# Mutations of a nanobody against RcoM

The binder covered a surface of helix, strand and loop on the LytTR-type domain of RcoM, a CO-responsive transcriptional regulator from Rhodospirillum rubrum. Leucines lay there among charged side chains. None of these nanobodies was made or assayed; all structures and outcomes were computed.

Target sequence: VPLGLGETTEFVDTAGVIYLEADGHYSRVHTAFGHSFCPLALAELERRLDPDQFLRVHRSYIVALAHVRAFRKRESGGLLVMDTGAGDLVPIGRAQVTRLRGLLAI

Starting nanobody: QVQLVESGGGLVQAGGSLRLSCAASGSDSRMVYMGWYRQAPGKQRELVAAILSSRHTAYADSVKGRFTISRGNAKNTVYLQMNSLSVEDTAVYYCAALDRRRWYDDDYDEDNYYWGQGTQVTVSS

The two are predicted to dock like this:
Amino acid sequence: VPLGLGETTEFVDTAGVIYLEADGHYSRVHTAFGHSFCPLALAELERRLDPDQFLRVHRSYIVALAHVRAFRKRESGGLLVMDTGAGDLVPIGRAQVTRLRGLLAI
Amino acid sequence: QVQLVESGGGLVQAGGSLRLSCAASGSDSRMVYMGWYRQAPGKQRELVAAILSSRHTAYADSVKGRFTISRGNAKNTVYLQMNSLSVEDTAVYYCAALDRRRWYDDDYDEDNYYWGQGTQVTVSS
Repeated sequence: VPLGLGETTEFVDTAGVIYLEADGHYSRVHTAFGHSFCPLALAELERRLDPDQFLRVHRSYIVALAHVRAFRKRESGGLLVMDTGAGDLVPIGRAQVTRLRGLLAI
Repeated sequence: QVQLVESGGGLVQAGGSLRLSCAASGSDSRMVYMGWYRQAPGKQRELVAAILSSRHTAYADSVKGRFTISRGNAKNTVYLQMNSLSVEDTAVYYCAALDRRRWYDDDYDEDNYYWGQGTQVTVSS
């Protein structure tokens, strides 16, 4: 996954990516060490990332399935608790909660 | 236009096995979610098994250990292997799918699946 660092672009092994977040036309890549800029939009990342490992769960979020720690249900939709130090929260819709209850076994 | 075509239904004796197949056509992209639902006479349609593009699976309690859902090598193909069938498994079985947009679109309170036409499974005692 390409990351922008000023005038350079670094590629990051996707094994360390916990989730990706939309940031305008670009994306923010979250790892155990914080986040970094990615020049690709989520739609492009969705096409490039391994579908066995990554799932787009929201218009603004792609998660690494191995790094989803827990579900929290809400009145409408829910939250994924990500395996970051702070336990970052990723929103999902009501239909997503229903479908994901059994699929992820978390 | 996305079309789902099921096959593999039929009549089988209790204790027997069937394998259902479903292929989605008319889409350039992978279906994120594919699954099997069934509807017996006088009952509501219910989930049987589902599988994500990641190959994570879910099963109804009534079929766990007897049925296996899998994705085929061909794009947008799923199978349902049904073993140890009983008369309570008699139903029309429907293939369902969601592409990327429909998968995370929460504009609806109800299901927004693409649906197949269904295939009859009849288990005789």

Numbering runs sequentially along each chain and follows no antibody scheme. Each candidate was built on the baseline, the best design up to that point.

## Tryptophan 103 to phenylalanine

In the binder's CDR3, Trp103 lay against target Leu55, Gln96, Arg99 and Leu100 and hydrogen-bonded to the Arg56 backbone. Phenylalanine likely made the nanobody a tighter binder, and became part of the baseline. It lost the Arg56 bond but still touched both leucines and Arg99, while its backbone bonded to Gln96 and Arg99. The smaller ring may have fitted this partly hydrophobic site better.

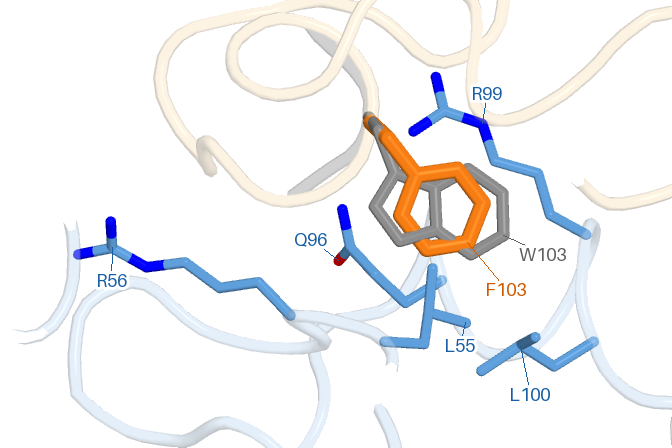
Tryptophan 103 (gray) to phenylalanine (orange), with target Leu55, Arg56, Gln96, Arg99 and Leu100 in blue. Only one of the repeated predictions is pictured each time, with dashes for its possible hydrogen bonds; the discussion ignores those that don't recur across predictions.

## Arginine 100 to alanine

Arg100 of CDR3 formed a salt bridge with target Glu46. With alanine there, the target was predicted to find the binder a slightly tighter partner, and the mutation was kept. Ala100 hardly reached Glu46, but binder Arg55 gained a salt bridge with target Asp52, and binder Tyr113 a hydrogen bond to target Arg99. Such adjustments may have outweighed the lost pair.

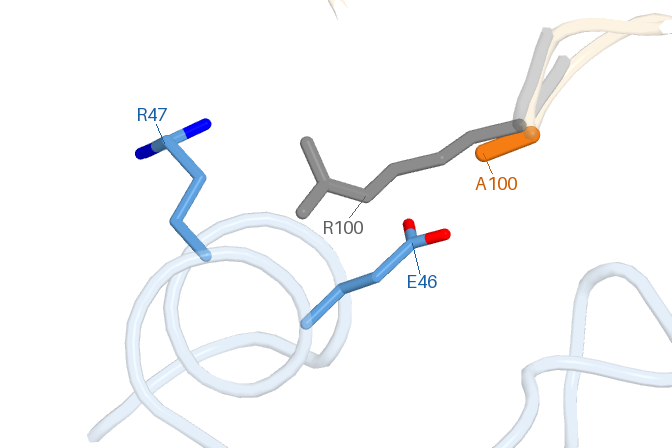
Arginine 100 to alanine, beside target Glu46 and Arg47.

## Phenylalanine 103 to serine

Binder Phe103 rested on target Leu55, Arg99 and Leu100. Under mutation to serine, predicted affinity fell sharply, and the baseline stood. The candidate could not be placed reliably on the target, suggesting that a small polar side chain could not replace the ring's hydrophobic bulk.

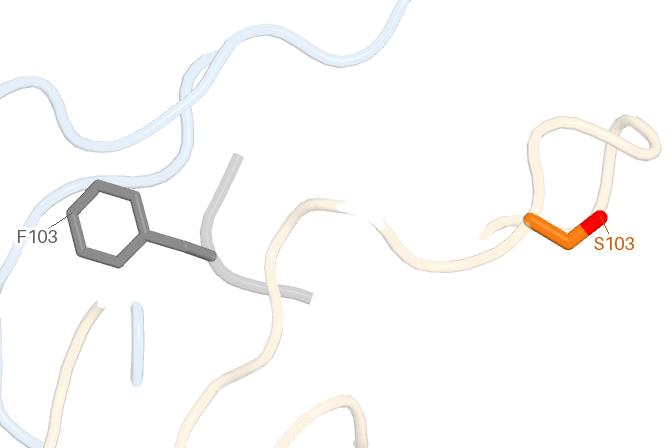
Phenylalanine 103 to serine, with the old binder overlaid on the new pose and no target residue near enough to draw.

## Serine 54 to glycine

Ser54 of CDR2 touched target Asp52. With glycine in its place, the nanobody was expected to bind less strongly, so serine stayed. Gly54 only grazed Asp52, whose salt bridge switched from binder Arg55 to Arg30. Removing the side chain may have both cost contact and loosened the loop.

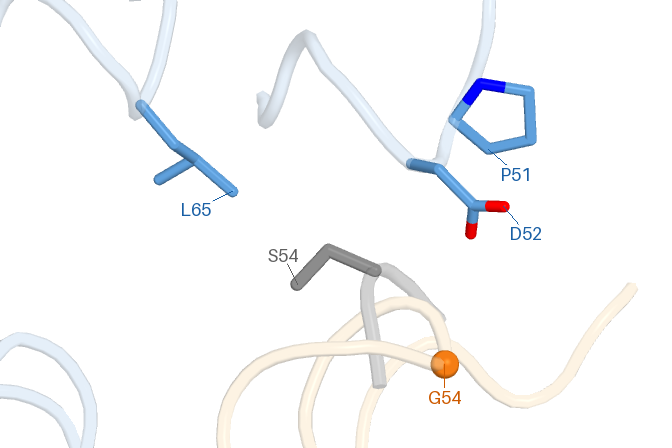
Serine 54 to glycine, near target Pro51, Asp52 and Leu65.

## Leucine 98 to isoleucine and tyrosine 108 to aspartate

In CDR3, Leu98 leaned on target Arg99, while Tyr108 had no lasting target contact. Isoleucine and aspartate together likely made a looser binder, and were dropped. Ile98 still met Arg99 and Asp108 remained unengaged, but binder Phe103 and Tyr113 lost their packing against Arg99. This candidate alone could not separate the two mutations.

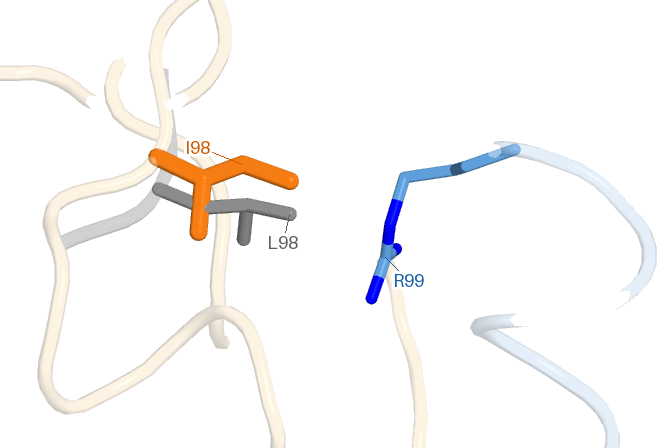
Leucine 98 to isoleucine, from the paired mutation, with target Arg99.

## Leucine 98 to isoleucine

Binder Leu98, next to target Arg99, was then mutated alone. The target was predicted to find this candidate a looser partner too, and leucine was retained. Ile98 kept its own contact, but binder Phe103 again stopped packing against Arg99. Isoleucine branches closer to the backbone, which may have disturbed the neighbouring CDR3 residues.

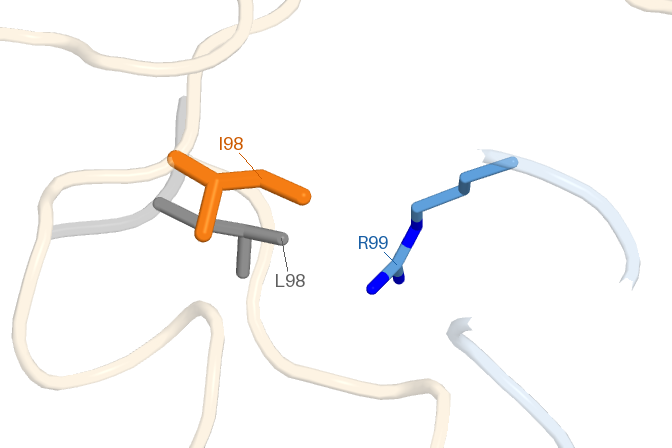
Leucine 98 to isoleucine alone, with target Arg99.

## Threonine 57 to glutamine and tyrosine 104 to aspartate

Thr57 of CDR2 brushed target Gly102 and Leu103, while Tyr104 of CDR3 lay along target Arg56, Val57, His58 and Arg59. Under the two mutations, computed affinity dropped steeply, and neither was kept. No dependable binding arrangement emerged. Loss of the aromatic ring was a plausible cause, although the glutamine could have contributed.

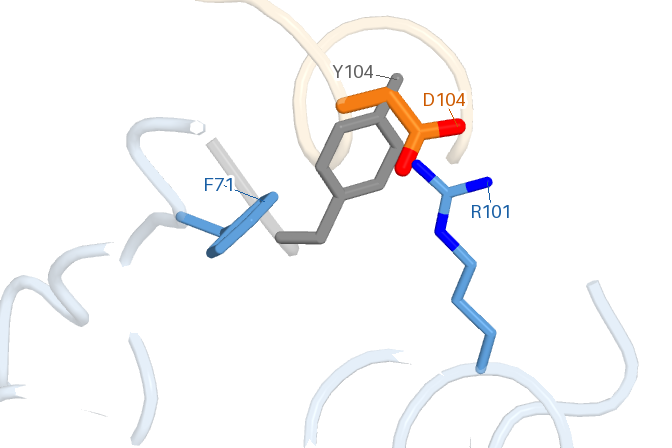
Tyrosine 104 to aspartate, with the old binder overlaid on the new pose and target Phe71 and Arg101 drawn.

## Tyrosine 104 to glutamine

Binder Tyr104, covering target residues 56 to 59, was next replaced by itself. With glutamine, the nanobody was expected to bind far less strongly, leaving the baseline unchanged. Its position on the target was again uncertain. A flexible polar chain apparently could not substitute for a broad, flat ring.

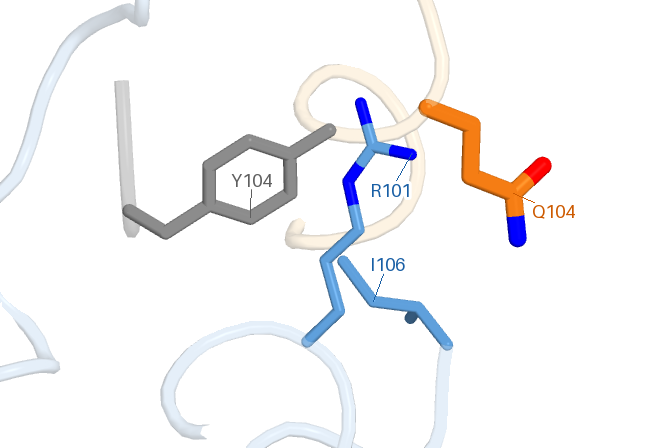
Tyrosine 104 to glutamine, with the old binder overlaid on the new pose and target Arg101 and Ile106 drawn.

## Histidine 56 to asparagine and tyrosine 104 to tryptophan

His56 of CDR2 touched target Leu103 and Leu104, and binder Tyr104 spanned target Arg56 to Arg59. Asparagine and tryptophan together likely made a slightly tighter binder, which became the baseline. Asn56 hydrogen-bonded to the target's Leu103 backbone, and Trp104 covered the same residues as tyrosine had. The new bond or the larger ring may have helped, but neither mutation was tried alone.

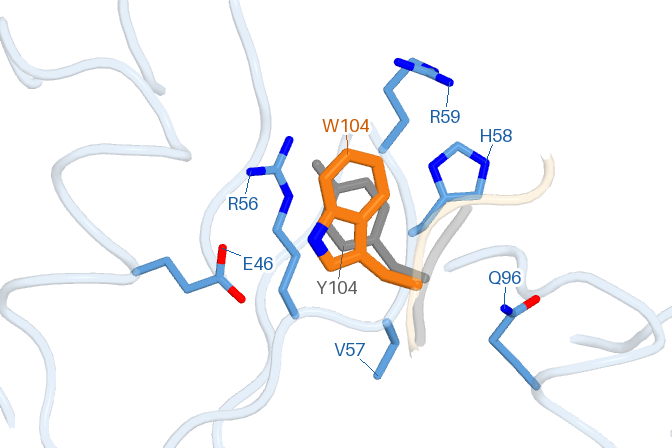
Tyrosine 104 to tryptophan, with target Arg56, Val57, His58 and Arg59.

## Serine 54 to glycine and phenylalanine 103 to tryptophan

Binder Ser54 contacted target Asp52, and binder Phe103 sat against target Leu55, Arg99 and Leu100. With both mutated, the target was predicted to find the nanobody a looser partner, and the pair was discarded. The Gly54 backbone bonded to Asp52 and Trp103 regained its bond to target Arg56, but binder Val32 lost contact with Leu55. Each residue had fared worse in an earlier single comparison, so both may have contributed despite the new hydrogen bonds.

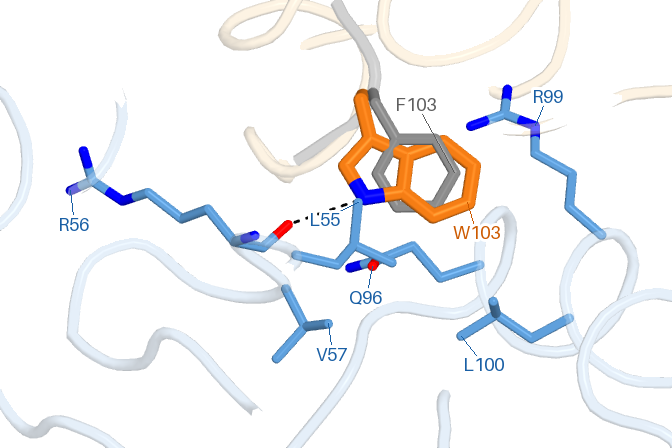
Phenylalanine 103 to tryptophan, among target Leu55, Arg56, Gln96, Arg99 and Leu100.

## Asparagine 56 to phenylalanine and alanine 58 to tyrosine

In CDR2, Asn56 bonded to the backbone of target Leu103, and Ala58 rested on target Gly102 and Leu103. Under these mutations, modelled affinity moved far downward, and the baseline held. Phe56 exchanged the hydrogen bond for contact with target Leu65, Leu103 and Leu104, while Tyr58 kept alanine's partners. The lost bond or crowding by either ring could have been responsible.

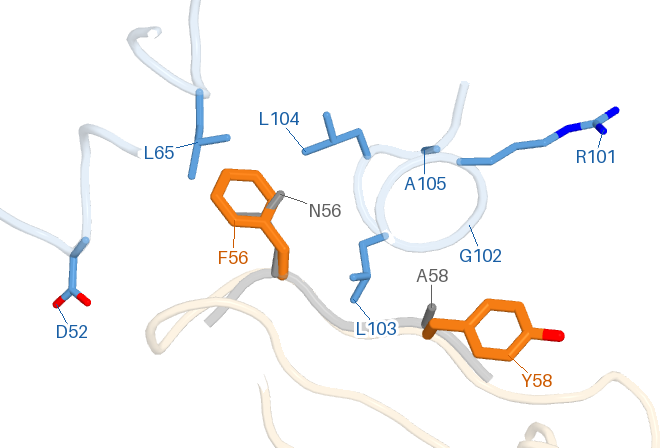
Asparagine 56 to phenylalanine and alanine 58 to tyrosine, near target Leu65, Gly102, Leu103 and Leu104.

## Isoleucine 51 to asparagine

Ile51 of CDR2 made only glancing contact with target Leu103. With asparagine, the nanobody was expected to bind about as strongly, and the mutation was not adopted. Asn51 was equally peripheral, and nearby gains and losses of contact perhaps cancelled out.

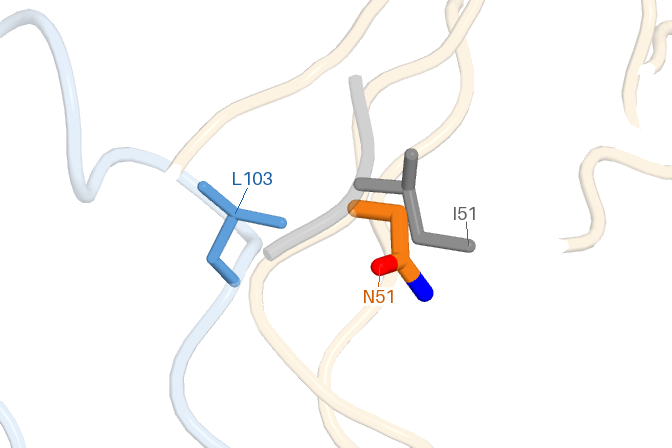
Isoleucine 51 to asparagine, with target Leu103.

## Glutamate 110 to aspartate

Glu110 of CDR3 lay against target Arg94 and Ala95, forming a salt bridge with the former. Aspartate likely made a looser binder, so glutamate remained. Asp110 preserved the bridge and a backbone bond to target Arg99 but lost the packing, suggesting that side-chain length mattered even with the charge conserved.

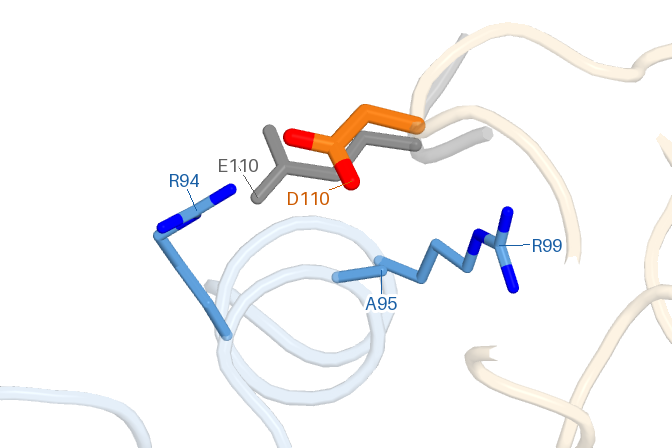
Glutamate 110 to aspartate, beside target Arg94, Ala95 and Arg99.

## Serine 53 to histidine

Ser53 of CDR2 touched target Pro51 and hydrogen-bonded to its backbone. With histidine, the target was predicted to find the binder an essentially unchanged partner, and serine stayed. His53 still touched Pro51 but bonded to target Asp52 instead, possibly an even exchange.

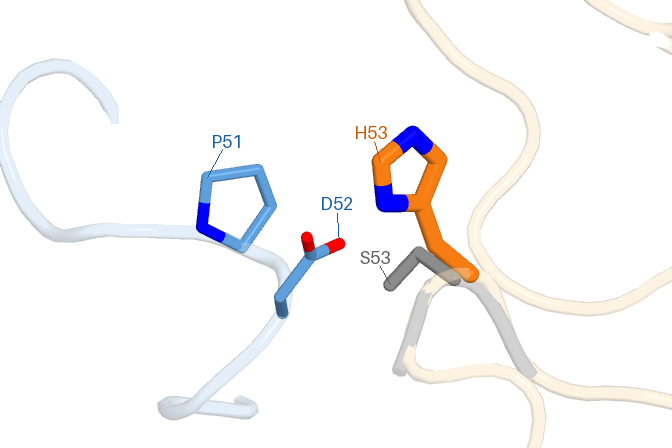
Serine 53 to histidine, beside target Pro51 and Asp52.

## The final design and the target's preferences

The best design combined tryptophan 103 to phenylalanine, arginine 100 to alanine, histidine 56 to asparagine and tyrosine 104 to tryptophan. Its interface was modelled with confidence, and its predicted binding was far better than the starting nanobody's.

Final sequence: QVQLVESGGGLVQAGGSLRLSCAASGSDSRMVYMGWYRQAPGKQRELVAAILSSRNTAYADSVKGRFTISRGNAKNTVYLQMNSLSVEDTAVYYCAALDARRFWDDDYDEDNYYWGQGTQVTVSS

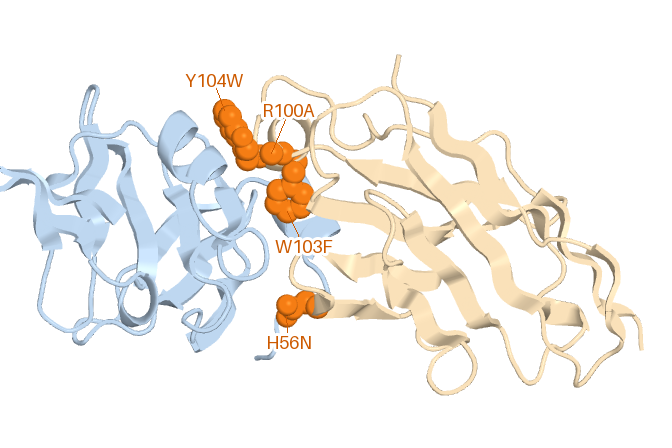
The final complex, with the target pale blue, the binder pale orange and the mutated side chains as orange spheres.

The predictions favored two aromatic anchors in CDR3: phenylalanine at 103 against target Leu55, Arg99 and Leu100, and tryptophan or tyrosine at 104 along target Arg56 to Arg59. Around them, they preferred leucine at 98, glutamate at 110 and, slightly, alanine at 100. Binder Asp105 and Asp107 also paired with target Arg59, although neither was varied. In CDR2, they favored modest side chains: Ser54 beside target Asp52, and Asn56 and Ala58 against the target's Leu103 loop.

The predictions argued against replacing either anchor with a smaller polar residue, putting glycine at 54, or installing bulky rings at 56 and 58 together. Even conservative mutations at 98 and 110 weakened predicted binding.